# A nanobody against the cupin domain of a ureidoglycine aminohydrolase

A lone tryptophan sits among arginines and glutamates on one patch of the (S)-ureidoglycine aminohydrolase cupin domain-containing protein from *Paraburkholderia atlantica*. That patch, built of strands and adjoining loops, is the site for this nanobody. All structures and effects described here come from computation, not from laboratory measurement.

Target sequence: MKVQQIKQSIALQGLEDWSTAGLARTPEIRVSEPGIYRRSVRQSEVMHFLSGRGRFTPDGEDAIHFTGGDTLFFEAHTEGTWEVEETMRKVYVIF

Starting nanobody: QVQLQESGGGLVQPGGSLRLSCAASGTISSLNDMGWYRQAPGKERELVASINRFGSIEYAESVEGRFTISRDNVKNTLYLQMNSLKPEDTAMYYCRDQLTDSWGQGTQVTVSS

Residues are numbered sequentially along each chain, without an antibody scheme. In the starting model, binder CDR2 runs along a target strand, with Ile57, Tyr59 and framework Glu61 pairing backbone to backbone with target Ser40, Arg38 and Ile36. Binder Glu58 reaches the tryptophan, Trp82, while Asp33 in CDR1 forms a salt bridge with target Arg30.

Each candidate is compared with the baseline, the best design up to that point. Swaps always refer to the binder.

## 1. N52V/E58F

N52V/E58F is predicted to impair binding severely, leaving no reliable pose. In CDR2, Asn52 hydrogen-bonds to target Glu45 and Tyr92, while Glu58 pairs with target Arg39 and hydrogen-bonds to Trp82. Neither hydrophobic replacement can supply those bonds, though their shares of the damage cannot be separated.

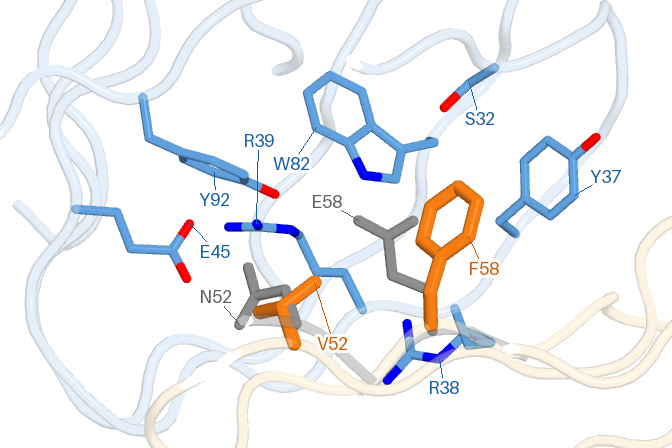
N52V/E58F laid onto the baseline pose near target Arg39, Glu45, Trp82 and Tyr92, with old side chains gray, new ones orange and target residues blue. In every panel, a dashed line is a polar contact in that particular model; the description keeps to bonds found in a majority of the models.

## 2. F54V/Y59N/L99F

This candidate, F54V/Y59N/L99F, underperforms badly in silico. Position 54 in CDR2 shifts its packing from target Glu45 and Tyr92 to Gln43 and Ile94. Asn59 keeps the backbone bond to target Arg38, but Phe99 in CDR3 loses leucine's contact with target Glu28 and Arg30. New bonds from binder Ser50 and Glu58 to Arg30 evidently do not compensate.

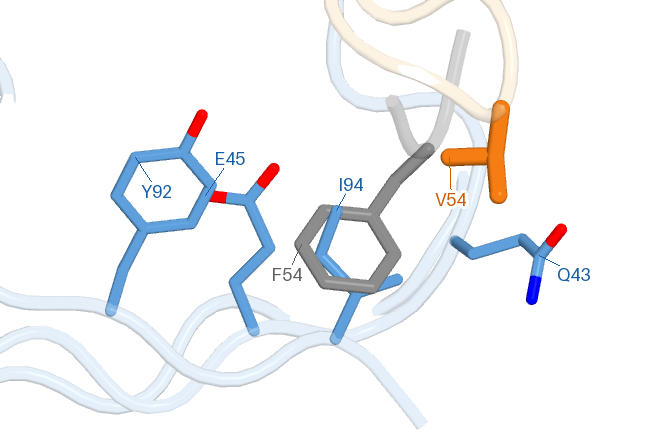
F54V beside target Gln43, Glu45, Tyr92 and Ile94.

## 3. I57L

I57L is predicted to improve binding and enters the baseline. Leucine makes the same backbone hydrogen bond with target Ser40 as isoleucine, so the contacts do not explain the gain.

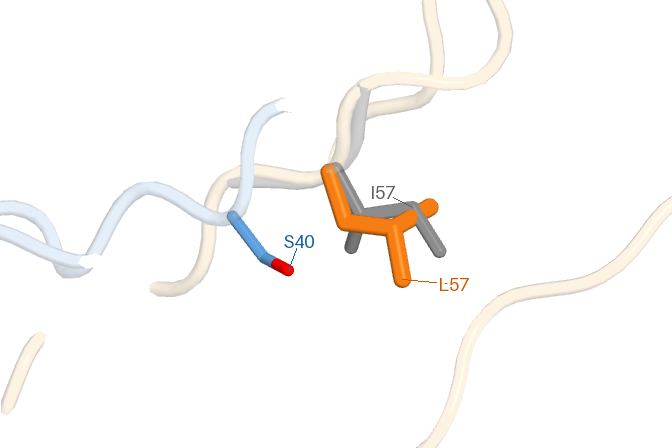
I57L beside target Ser40.

## 4. F54G

F54G leaves predicted binding about the same and is not kept. The ring's packing against target Glu45 and Tyr92 disappears, and the backbone hydrogen bond moves from target Gln43 to Arg42. Binder Asp33 also settles against target Arg30. The aromatic ring therefore looks dispensable.

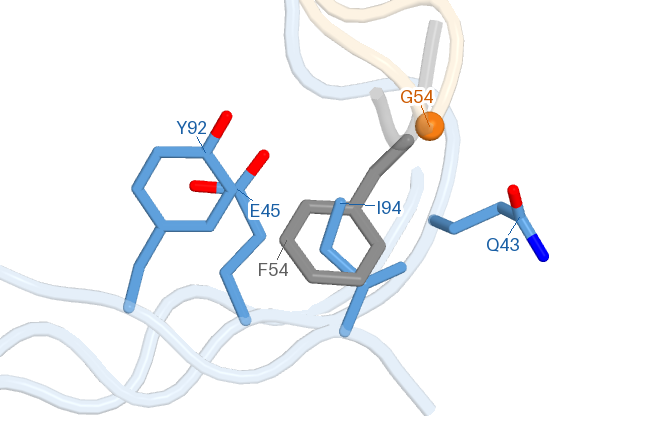
F54G near target Gln43, Glu45, Tyr92 and Ile94.

## 5. S56N/L99K

With S56N/L99K, the design underperforms in silico. Asn56 in CDR2 retains serine's bonds to target Glu45 and the Arg42 backbone, adding Val41 packing and a bond to the Gln43 backbone, which binder Phe54 lets go. Lys99 only grazes target Arg30, where leucine packed. A positive charge beside arginine may be the cost, but neither swap is isolated.

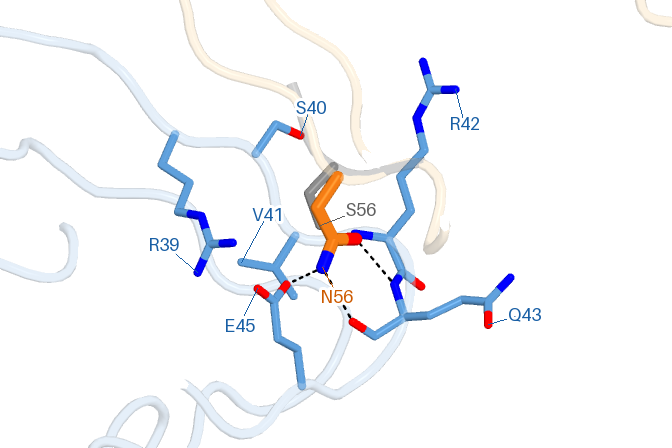
S56N alongside target Val41, Arg42, Gln43 and Glu45.

## 6. F54M/S56D/L99G

Predicted binding falls sharply with F54M/S56D/L99G, and no convincing complex emerges. Aspartate replaces a hydroxyl that bonds to target Glu45 with a charge likely to repel it. Glycine also removes the side chain resting on target Arg30, and methionine replaces the ring against Tyr92, so blame remains uncertain.

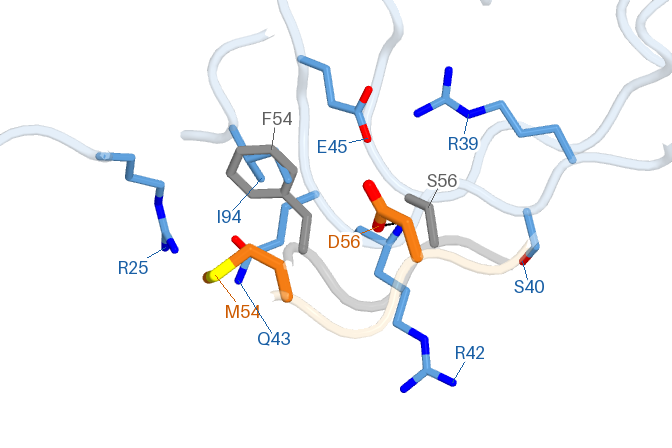
S56D and F54M near target Arg42, Gln43, Glu45 and Ile94.

## 7. G55I/L57N/L99F

G55I/L57N/L99F heavily underperforms in silico, again without a trustworthy pose. Binder Gly55 only brushes target Arg42, but isoleucine may strain a CDR2 turn that glycine accommodates. The other swaps alter the residue paired with target Ser40 and the one packed on Arg30; any could contribute.

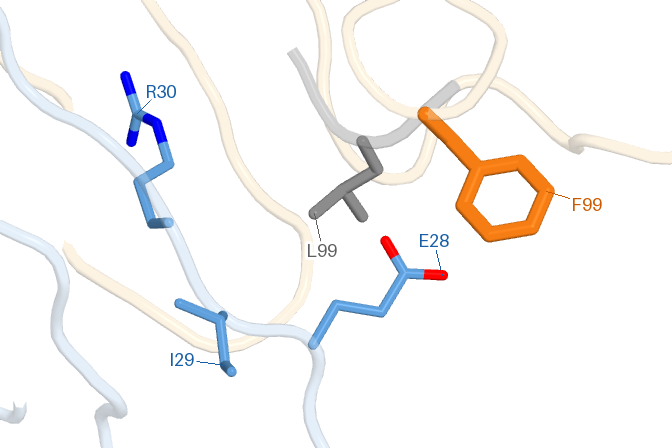
L99F near target Glu28, Ile29 and Arg30.

## 8. S56G/Y59R

S56G/Y59R is predicted to impair binding greatly, and the nanobody docks differently. Gly56 lacks the hydroxyl that held target Glu45 and merely skims target Tyr37. Arg59 leaves target Arg38 to pair its backbone with Val31 and form a salt bridge with Glu33. These new contacts appear a poor substitute for the original strand pairing.

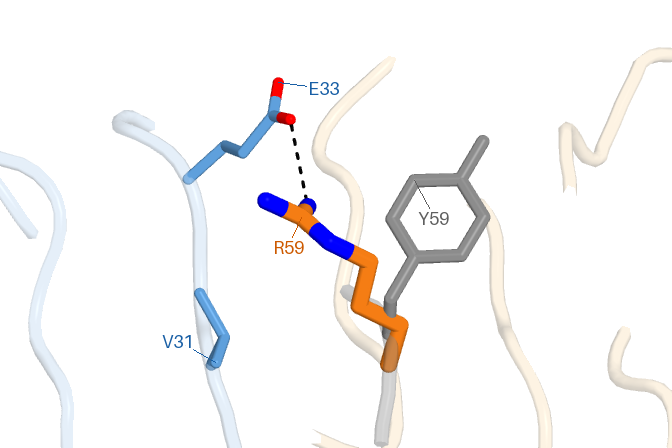
Y59R near target Val31 and Glu33, with the baseline binder laid onto the candidate's pose.

## 9. S56W/L57K

The pair S56W/L57K falls far below the baseline in silico, also in an altered pose. Trp56 lies against target Ser32, Tyr37, Trp82 and Met88, while the Lys57 backbone bonds to Ser32 in place of Ser40. Tryptophan may be too bulky for serine's polar niche beside target Glu45.

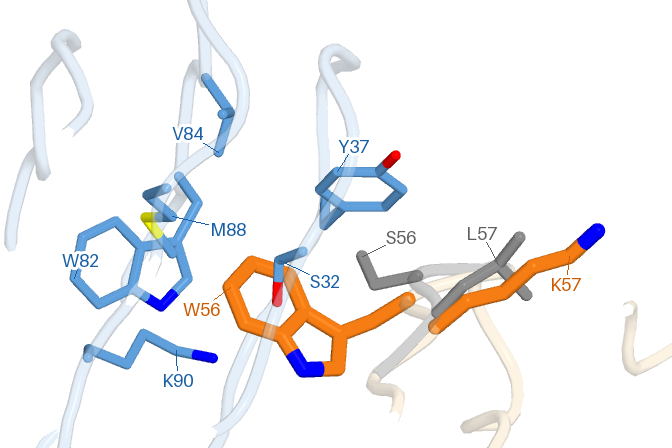
S56W/L57K near target Ser32, Tyr37, Trp82 and Met88, with the baseline binder laid onto the candidate's pose.

## 10. S29I/F54G/S56N

S29I/F54G/S56N outperforms the baseline in silico, and all three swaps carry forward. Position 29 in CDR1 makes no lasting target contact before or after. Asn56 again engages target Val41, Glu45 and the Arg42 and Gln43 backbone. With the Phe54 ring gone, binder Asp33 packs on target Arg30 and Tyr92, taking over the Tyr92 hydrogen bond from Asn52. Since F54G alone was neutral and S56N lost alongside L99K, the benefit may depend on the combination.

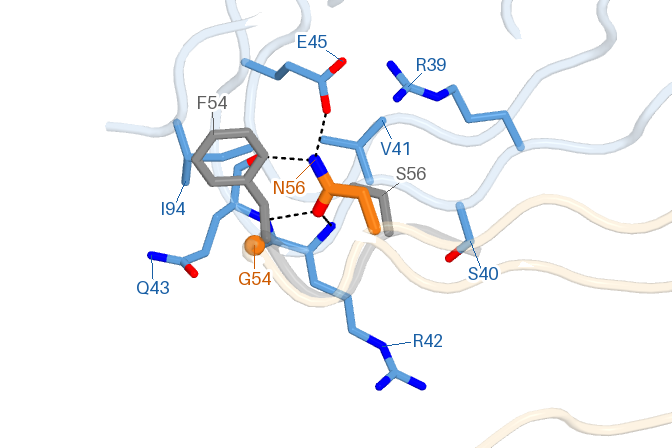
S56N and F54G beside target Val41, Arg42, Gln43, Glu45 and Ile94.

## 11. N56R

On its own, N56R is predicted to impair binding drastically. Arginine still packs on target Val41 and Glu45, but gives up asparagine's hydrogen bonds and brings positive charge close to target Arg30 and Arg39. The niche seems to need a compact polar group, even with a glutamate nearby.

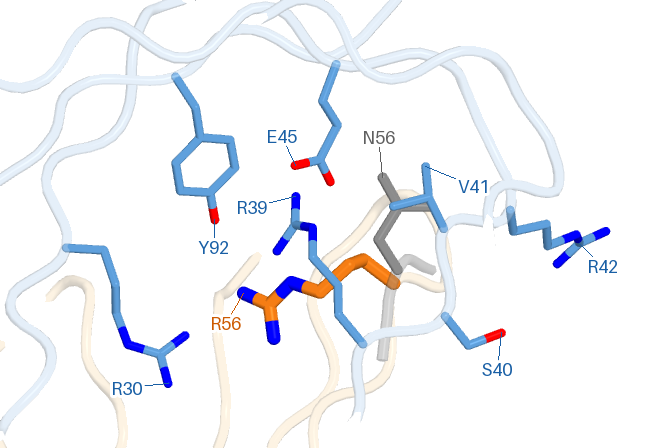
N56R among target Arg30, Arg39, Val41 and Glu45.

## 12. N52D/G54D

N52D/G54D underperforms by a wide margin in silico, with no dependable pose. Binder Asn52 packs on target Tyr92 and donates a hydrogen bond to Glu45, which aspartate would tend to repel. Asp54 adds further negative charge nearby, where glycine only skirted target Arg42, Gln43 and Ile94.

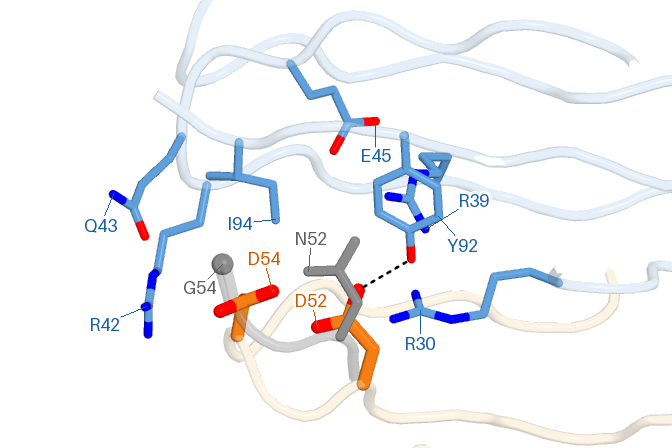
N52D/G54D near target Arg42, Gln43, Glu45, Tyr92 and Ile94.

## 13. N56E

A large loss of predicted binding follows N56E, and the model cannot place the nanobody with confidence. Glutamate cannot donate asparagine's hydrogen bonds to target Glu45 and the neighboring backbone, and probably repels Glu45. Both charges have now fared poorly as single swaps here.

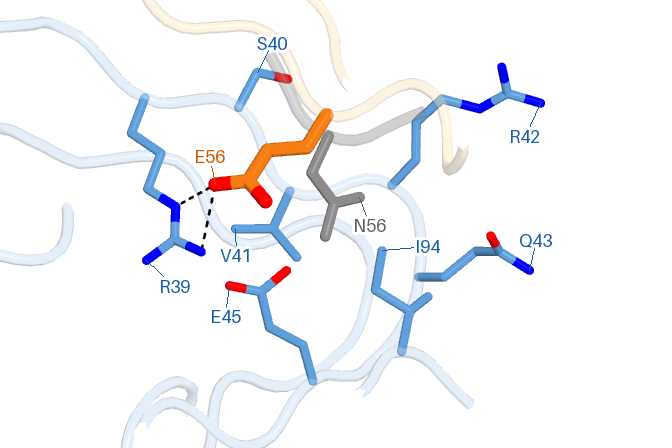
N56E near target Val41, Arg42, Gln43 and Glu45.

## 14. E58L

E58L is predicted to impair binding. Leucine packs against target Tyr37, Arg39 and Trp82, but forfeits the salt bridge to Arg39 and the hydrogen bond to Trp82. Despite the aromatic surroundings, hydrophobic contact appears to be worth less than the carboxylate.

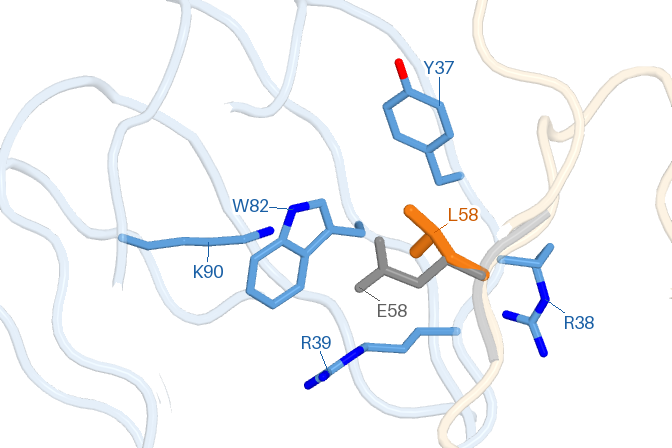
E58L among target Tyr37, Arg39 and Trp82.

## 15. Y59W/Q98W

The double swap Y59W/Q98W outperforms in silico and becomes the baseline. Trp59 keeps the backbone bond to target Arg38 and adds packing along Arg38, Arg39 and Ser40. In CDR3, Gln98 hardly reached target Arg30, whereas Trp98 packs on it and hydrogen-bonds to the Val31 backbone. Broad indole rings suit arginine side chains, so both swaps may help. Binder Tyr37 also gains a hydrogen bond to target Glu33, and binder Ser50 one to Arg30.

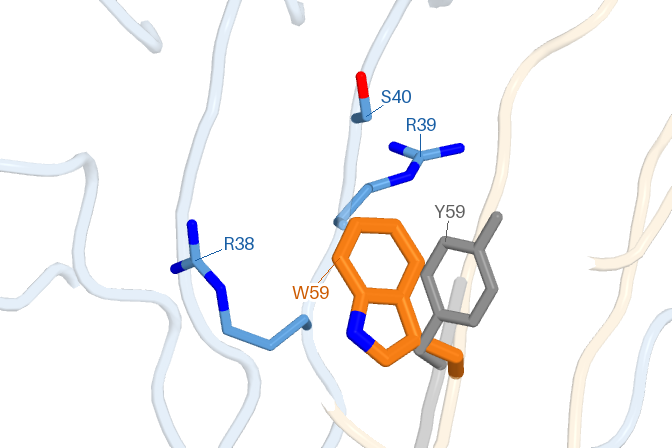
Y59W along target Arg38, Arg39 and Ser40.

## 16. S50R

Introducing S50R is predicted to impair binding. This CDR2 residue trades its hydrogen bond to target Arg30 for one to Ser32 and brings positive charge near Lys90. Binder Trp98 loses its hold on target Arg30 and Val31, and Gly54 its backbone bond to Arg42, suggesting that the long side chain unsettles the wider interface.

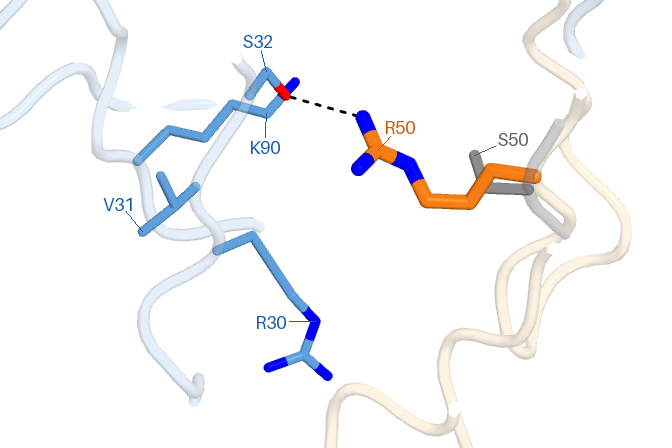
S50R among target Arg30, Val31, Ser32 and Lys90.

## 17. D33I/N56R/L57W

D33I/N56R/L57W strongly underperforms in silico and yields no credible pose. Isoleucine cannot reproduce the Asp33 salt bridge to target Arg30 or its hydrogen bond to Tyr92, and tryptophan adds bulk opposite target Ser40. N56R was already very damaging alone, so this says little about the other two swaps.

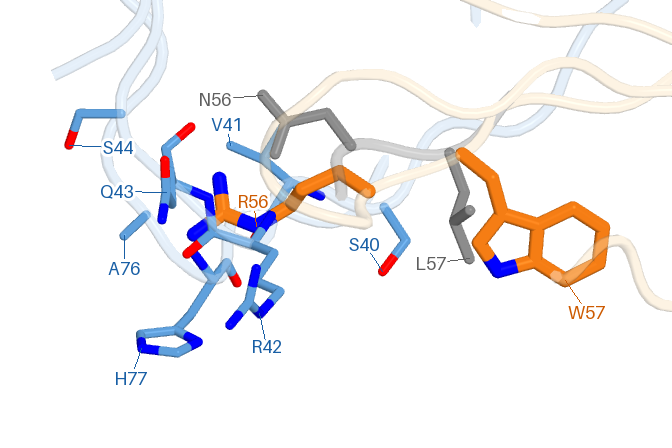
N56R and L57W laid onto the baseline pose near target Ser40, Val41, Arg42 and Gln43.

## 18. L31S/E58I

L31S/E58I is predicted to impair binding. Ser31 in CDR1 loses leucine's backbone bond to target Arg25. Glu58, by now bridging target Arg30, Arg39 and Lys90 and bonding to Trp82, becomes an isoleucine that packs only on target Tyr37. Binder Trp98 also releases the Val31 backbone. The outcome fits E58L, although L31S may contribute.

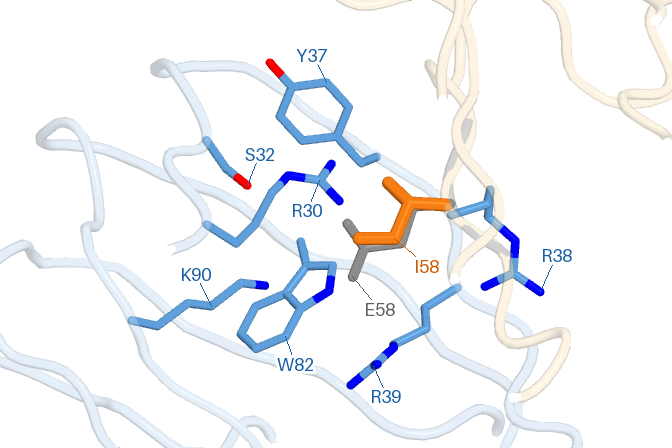
E58I among target Arg30, Tyr37, Arg39, Trp82 and Lys90.

## What this target wants

The best design is candidate 15, carrying S29I/F54G/S56N/I57L/Y59W/Q98W. Its modelled interface is confident, and its predicted binding is far better than that of the starting nanobody.

Final nanobody: QVQLQESGGGLVQPGGSLRLSCAASGTIISLNDMGWYRQAPGKERELVASINRGGNLEWAESVEGRFTISRDNVKNTLYLQMNSLKPEDTAMYYCRDWLTDSWGQGTQVTVSS

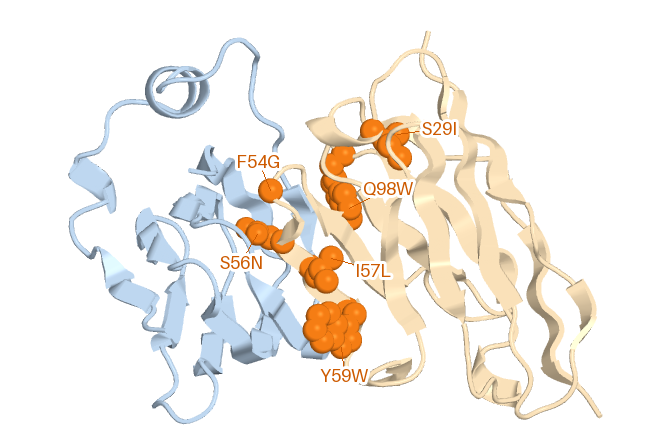
The final complex, with the target pale blue, the binder pale orange and side chains that differ from the start as orange spheres.

The predictions favor a binder that pairs with the target strand, joining the backbone at positions 57, 59 and 61 to target Ser40, Arg38 and Ile36. Leucine is preferred to isoleucine at 57. Tryptophans at 59 and 98, tested only together, cover target Arg38, Arg39 and Arg30.

The target's basic cluster appears to want acidic partners, most clearly binder Glu58 facing Arg30, Arg39 and Lys90. Binder Asp33 and the small hydroxyl of Ser50 also engage Arg30. Around target Glu45, the models favor compact, neutral hydrogen-bond donors, with asparagine at 52 and 56, while glycine suffices at 54. Every candidate replacing binder Leu99 lost ground, though always with other swaps.

The predictions argue against charge of either sign at 56, arginine at 50 and hydrophobic replacements for Glu58. More tentatively, they discourage bulk at 56 and added acids at 52 and 54, close to target Glu45.